Recognizing a methionine-rich surface with a helical minibinder

A surface rich in methionine poses a particular chemical problem. Its side chains are nonpolar and flexible, so they offer much to bury but little fixed shape to match. The site on this DUF3617 domain-containing protein was of that kind, with methionines from helices, strands and loops lying among tyrosines, prolines and scattered polar groups.

Target sequence: MRKTVLGLMGATALLAACGEKPSGEPQTKEEVKQEVQKVQLKPGQWEGTYELEDIDMPNMPGGGAQMKEQMKKMMSRTSIKYCVSPEEAANPSGKMFSGQENKDCTYKGFDASGGSVKGEISCKSQGGTMNAVMSGDYAPESYAMRMDMKMTGAPNGMNMSMKAKTSGKWIGTTCAAK

The starting binder, 75 residues forming two helices joined by a loop, was: SKKDEKMVKELVKFFKEIFKDLLRELKEAKKEKEESKDKHKNKSTIETLKIQIKIYGFVYLFMKRLYEKLKKENN

The two are predicted to dock like this:
């Protein structure tokens, strides 16, 4: 069984959205699975793009400006390719979800109805708390998502935040061998 | 400052563990893919982990360099 730490769940976030409205009682894993099943992506080869828009550590010496500048150069845009199998497309479920199972995470407000997705996940790890709010839109051949992630409770009260966009498009029926 | 040095030292330790956990997750995802009859198993997960490793690896290395710089300045 795999631990997912602050590395939020990129694959899960790309293939499954979290939560209904951000508030109220935490959702069960079964409730999240039911919402994931509403997401209908076309089977085949996809190309995803990840863009780190912002990374900020205001309590770090210098406020993190140098780190942010260098990170922007390195991560201005990253493309990935992945496959959605016919089985995954017909039955979106635990595979999209299970790769990112966190023992200390809760989900709130996850809602994938009507071609939209939104939600909040909160995880505790290594003495810190990581919160991610996500929202976006999906269609059979495309999606676009935004994630706002915040970590608090790190050593010495250090805070970190990250903002990212991900998008994907279907590019063909045949997946790459690798 | 000595305060800054101590803060960054703790951050180096914190992000080092995150980076190590991500590397372990990547190794496990690759192993599961190799053992699976589904030749596409974990492909998206692996690529996402590579992105996360790039981000947190950079954060870790940046802080390690900053720590060494502060340590030299405070001697």

In the starting model, the binder's first helix lay against the target loops bearing Pro61 and Pro155. Its second helix ran from target Tyr82 to the methionines around Met67 and Met71. Every structure described here was predicted, and every verdict on binding was computed from those structures rather than measured. Each mutant carried one change and was compared with the baseline, the best design up to that point.

Leucine in place of Ser44, near the start of the second helix, was predicted to stabilize the complex. Serine had rested against target Tyr82, and leucine kept that contact while reaching Ile80, Ser98 and Gly99. Nearby, binder Lys43 met Tyr82 and binder His40 formed a hydrogen bond to the backbone of target Ala176. The longer side chain probably covered the aromatic patch more fully. Leu44 entered the baseline.

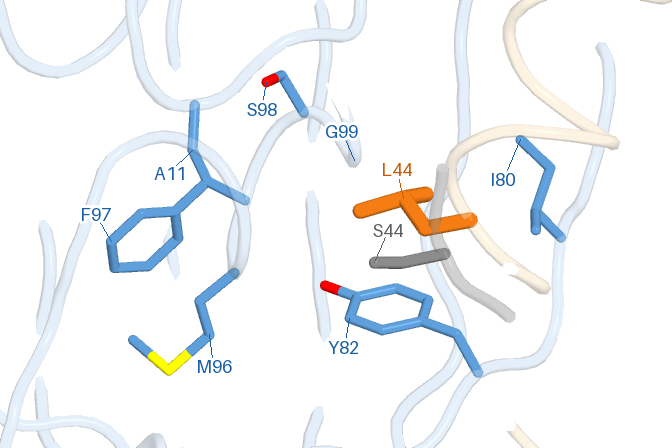
Leucine (orange) in place of binder Ser44 (gray), with target residues including Ile80, Tyr82, Ser98 and Gly99 in blue. These views use one predicted model apiece and draw its polar contacts as dashes; the text counts only contacts that most of the models share.

Phenylalanine in place of His40, in the binder's loop, came out far behind in the prediction. Histidine had lain against target Cys83 and Cys175 while bonding to Ala176. In the mutant the binder shifted, phenylalanine met target Pro92 instead, and binder Leu44 and Glu47 left the strand bearing Ile80. A ring unable to form hydrogen bonds may have failed to hold the loop in position. His40 stayed.

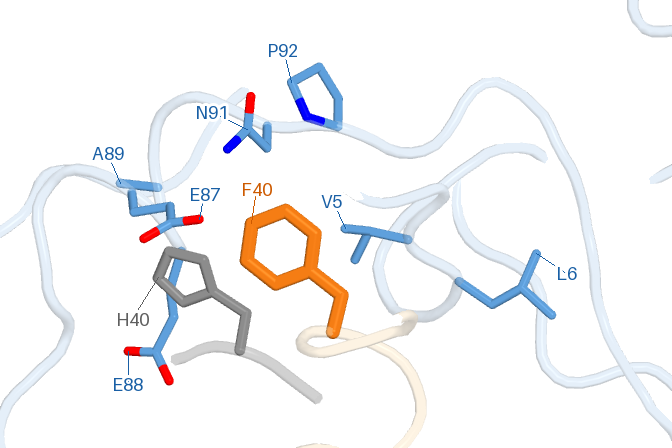
Phenylalanine in place of His40, with the old binder laid onto the new pose near target Glu88, Asn91 and Pro92.

Phenylalanine in place of Ile55, midway along the second helix, gave a predicted loss. Isoleucine had fitted against target Tyr50 and Met75, whereas the ring touched Met71, Met162 and the target's own Ile55. Binder His40 lost its hydrogen bond and binder Tyr56 parted from target Met160, although binder Met7 gained contacts. The extra bulk seemed to disturb the fit along the helix, and isoleucine was kept.

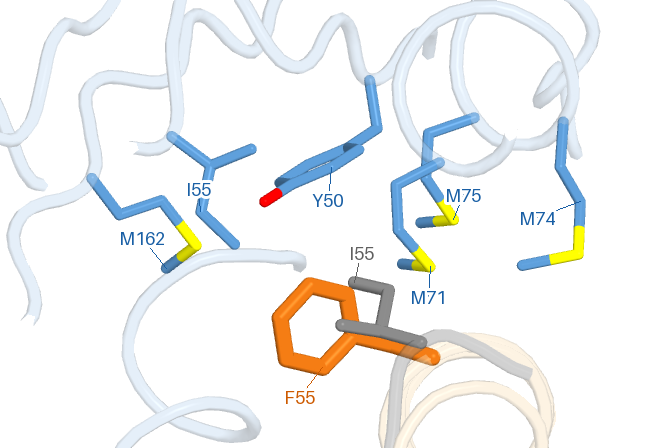
Phenylalanine in place of binder Ile55, among target Tyr50, Ile55, Met71, Met75 and Met162.

Serine in place of Lys54, also in the second helix, was predicted to destabilize the complex severely. Lysine had leaned on target Met75, but the mutant could not be placed on the target with confidence. Lysine's long hydrocarbon stem can cover a methionine as serine cannot, though that contact alone hardly explained so large an effect. Lys54 remained.

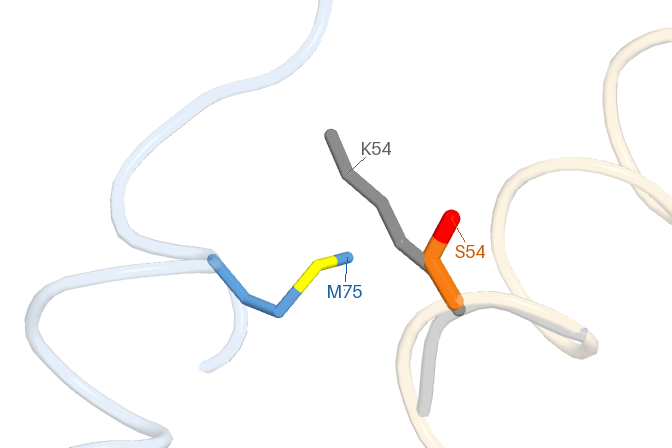
Serine in place of Lys54, with the mutant laid onto the earlier pose beside target Met75.

Leucine in place of Gln52, on the same helix, brought a large predicted loss. Glutamine had only grazed target Gly7, Leu8 and Gln100, yet with leucine no reliable arrangement of the complex emerged. Such faint contacts did not account for the result. The baseline kept glutamine.

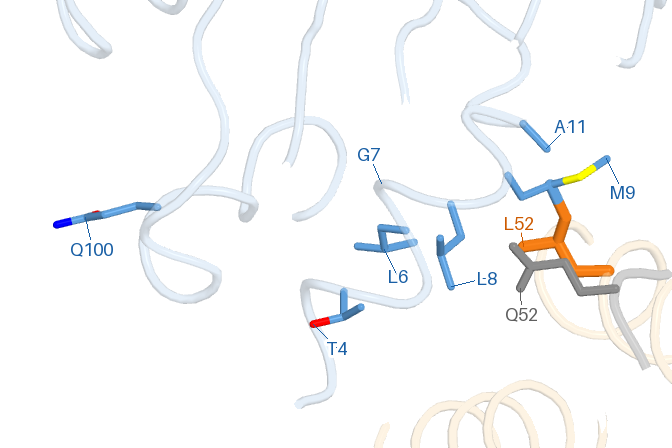
Leucine in place of Gln52, near target Gly7, Leu8 and Gln100.

With tyrosine in place of Phe15, in the first helix, the mutant came out ahead in the prediction. Both rings lay against target Met57 and Met160. Along the helix, binder Met7 gained contact with target Met158, binder Phe14 met target Gln126, and binder Glu10 formed a hydrogen bond to target Asn156. Farther away, Leu44 lost touch with target Ile80. The added hydroxyl had no evident partner in this model, so the benefit may have come from a better seating of the helix. Tyr15 was carried forward.

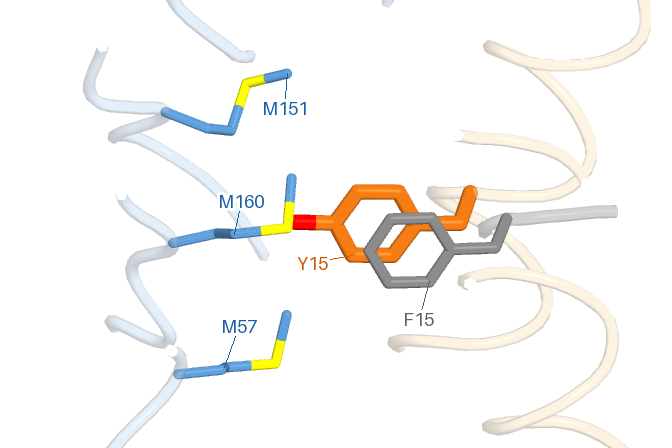
Tyrosine in place of Phe15, with target Met57, Met151 and Met160.

Serine in place of Glu10, in the first helix, left the prediction about level. Like glutamate, serine touched target Pro155 and made a hydrogen bond to Asn156, which suggested that neither length nor charge mattered much here. The baseline was unchanged.

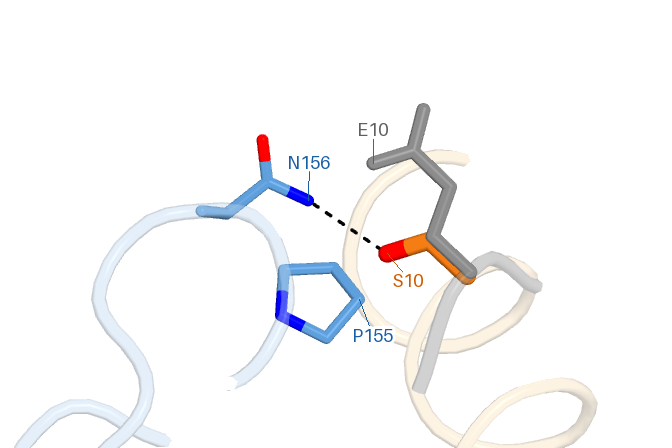
Serine in place of Glu10, beside target Pro155 and Asn156.

Asparagine in place of Leu11, one position along, produced a predicted gain. Leucine had contacted target Met158. Asparagine preserved that contact, settled against Pro155 and formed a hydrogen bond to its backbone. Binder Tyr15 now bonded to the backbone of target Met158 and also touched Met151 and Ala154. Even a loop of nonpolar residues exposes polar backbone groups, and the amide apparently satisfied one while letting tyrosine reach another. Asn11 joined the baseline.

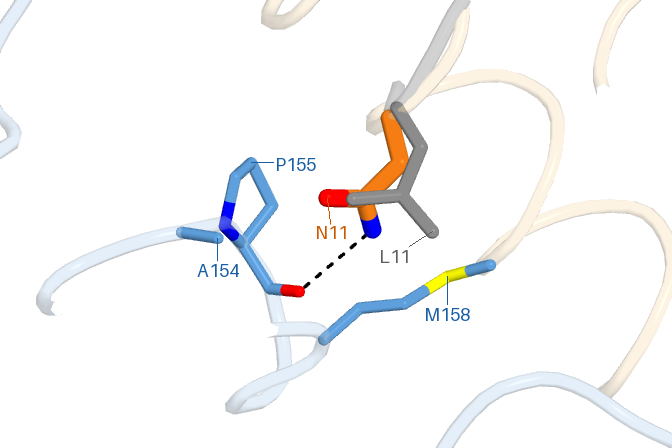
Asparagine in place of Leu11, with target Ala154, Pro155 and Met158.

Aspartate in place of Lys43, at the start of the second helix, made little predicted difference. Lysine's contact with target Tyr82 dwindled to a glancing one. The binder's loop gained hydrogen bonds to target Ser85 and Glu88, but binder Asp38 came close to the like charge of Glu88. These effects may have cancelled, and lysine stayed.

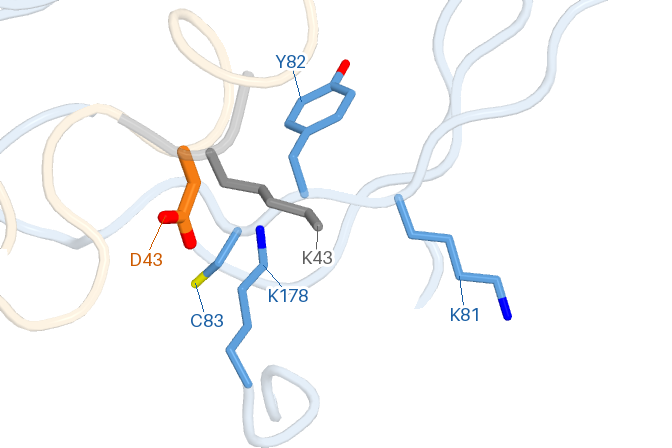
Aspartate in place of Lys43, near target Tyr82, Cys83 and Lys178.

Leucine in place of Met63, far along the second helix, came out even in the prediction. It held on to target Met57 and exchanged Met60 for Met158. One nonpolar side chain seemed to serve as well as the other among these pliable neighbours, and the change was not adopted.

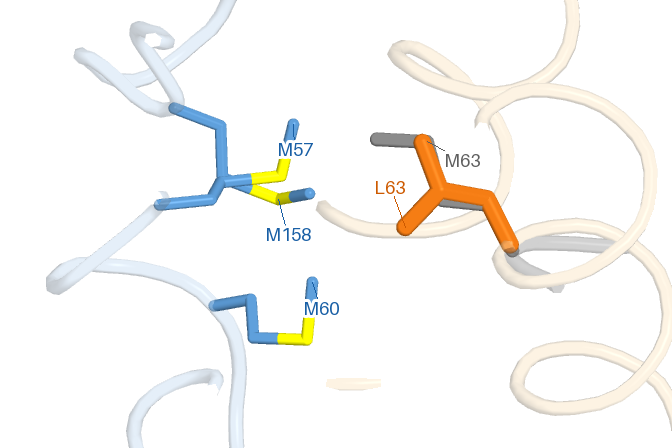
Leucine in place of Met63, among target Met57, Met60 and Met158.

Histidine in place of Leu49, in the second helix, yielded neither a predicted gain nor a loss. Leucine had no consistent partner on the target, and histidine only brushed Gln100, as suited a position outside the main interface. Leu49 was retained.

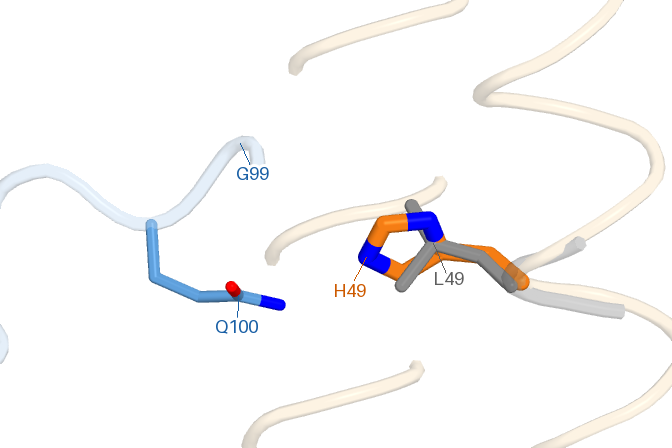
Histidine in place of Leu49, near target Gly99 and Gln100.

With histidine in place of Thr45, a turn earlier, the prediction scarcely moved. Both side chains merely skimmed target Lys95, so the larger one apparently found nothing more to engage. Threonine remained.

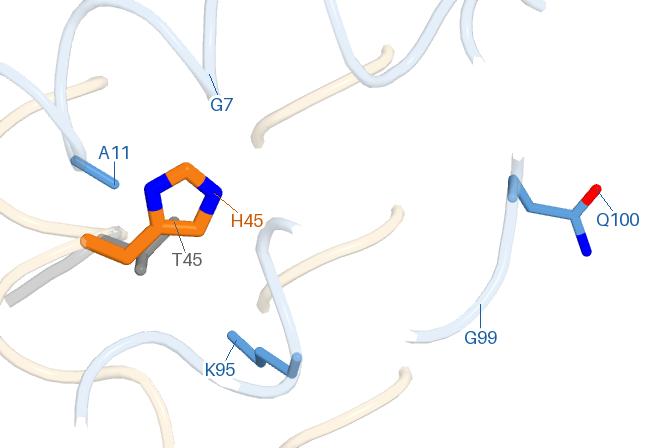
Histidine in place of Thr45, with target Lys95, Gly99 and Gln100.

Tryptophan in place of Lys39, in the binder's loop, was predicted to leave the complex about as stable as before. Lysine had touched target Ala177. Tryptophan added contact with Lys178 and hydrogen bonds to the backbone of Ala176 and Ala177, while binder Lys41 approached the like charge of target Lys95. That repulsion, or the likely mobility of the target's chain end, may have made the new contacts worth little. The change was set aside.

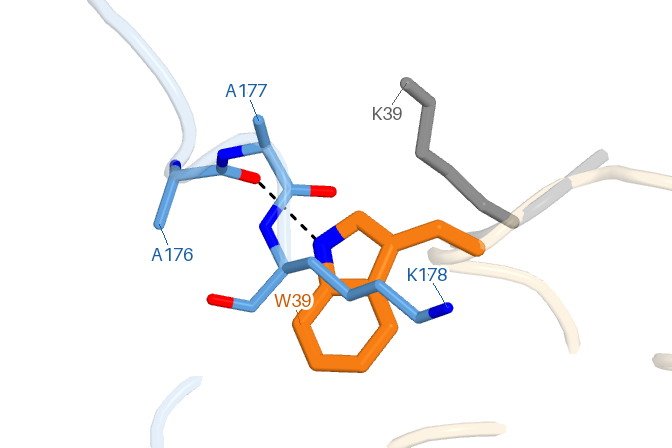
Tryptophan in place of Lys39, beside target Ala176, Ala177 and Lys178.

Isoleucine in place of Glu10, in the first helix, was neutral in the prediction. It lay against target Pro155 as glutamate had, though Tyr15 slipped away from target Met151. Charged, small polar and branched nonpolar residues had thus fared alike here, and Glu10 stayed.

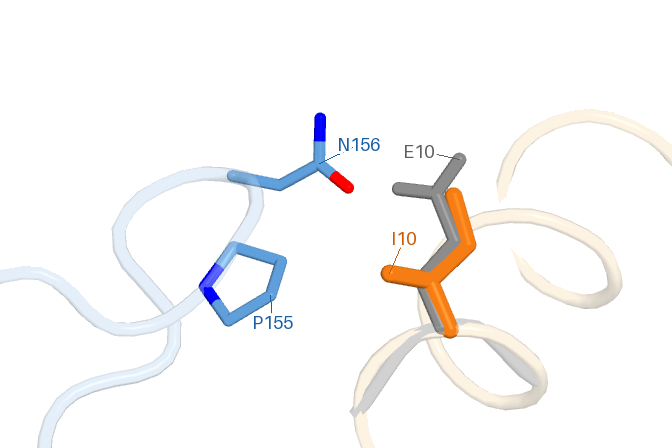
Isoleucine in place of Glu10, beside target Pro155 and Asn156.

Lysine in place of Leu44, early in the second helix, roughly matched the baseline in the prediction. It kept the contact with target Tyr82 but not Ile80. Binder Tyr15 also left target Met151, and a salt bridge between binder Glu32 and target Lys95 disappeared. Lysine's stem could plausibly cover Tyr82 much as leucine did, suggesting that reach mattered more than a wholly nonpolar side chain. Leucine was kept.

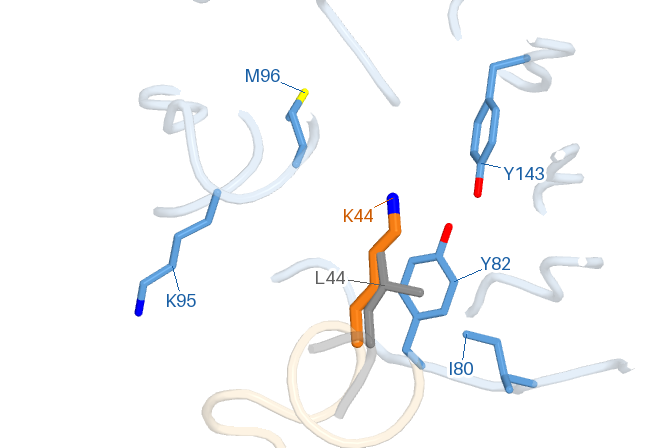
Lysine in place of Leu44, with target Ile80, Tyr82 and Lys95.

The best design overall combined Asn11, Tyr15 and Leu44, and it came out far ahead of the starting binder in a confidently modelled complex.

Its sequence was: SKKDEKMVKENVKFYKEIFKDLLRELKEAKKEKEESKDKHKNKLTIETLKIQIKIYGFVYLFMKRLYEKLKKENN

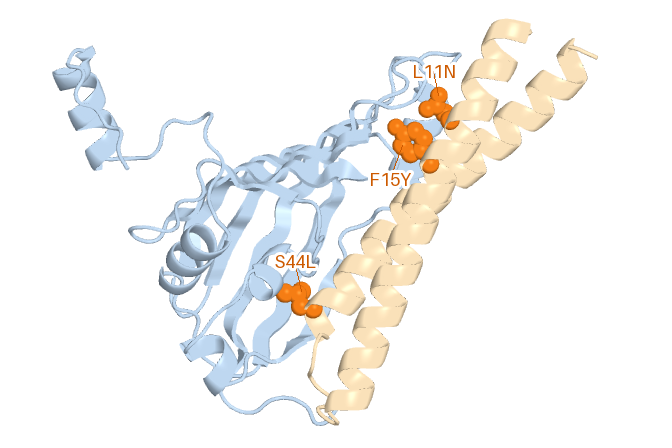
The whole final complex, with the target in pale blue, the binder in pale orange and the changed side chains Asn11, Tyr15 and Leu44 as orange spheres.

The predictions favored a binder that covered the methionines with nonpolar groups and offered hydrogen bonds to the backbone beside them. On the first helix, this meant asparagine at 11 and tyrosine at 15 against the target loop from Pro155 to Met158, with Phe14 alongside. On the second, it meant a side chain longer than serine at 44 over target Tyr82, and compact isoleucine at 55 against target Tyr50 and Met75. Binder Tyr56, Phe58, Val59 and Phe62 completed the modelled nonpolar face but were never varied, while position 63 accepted methionine or leucine.

The changes to avoid were phenylalanine at 40 or 55, serine at 54 and leucine at 52. Binder positions 10, 39, 43, 45 and 49 tolerated the changes tried without benefiting from them. Even on so oily a site, the predictions favored side chains matched in size and polarity to their surroundings over a general increase in hydrophobic bulk.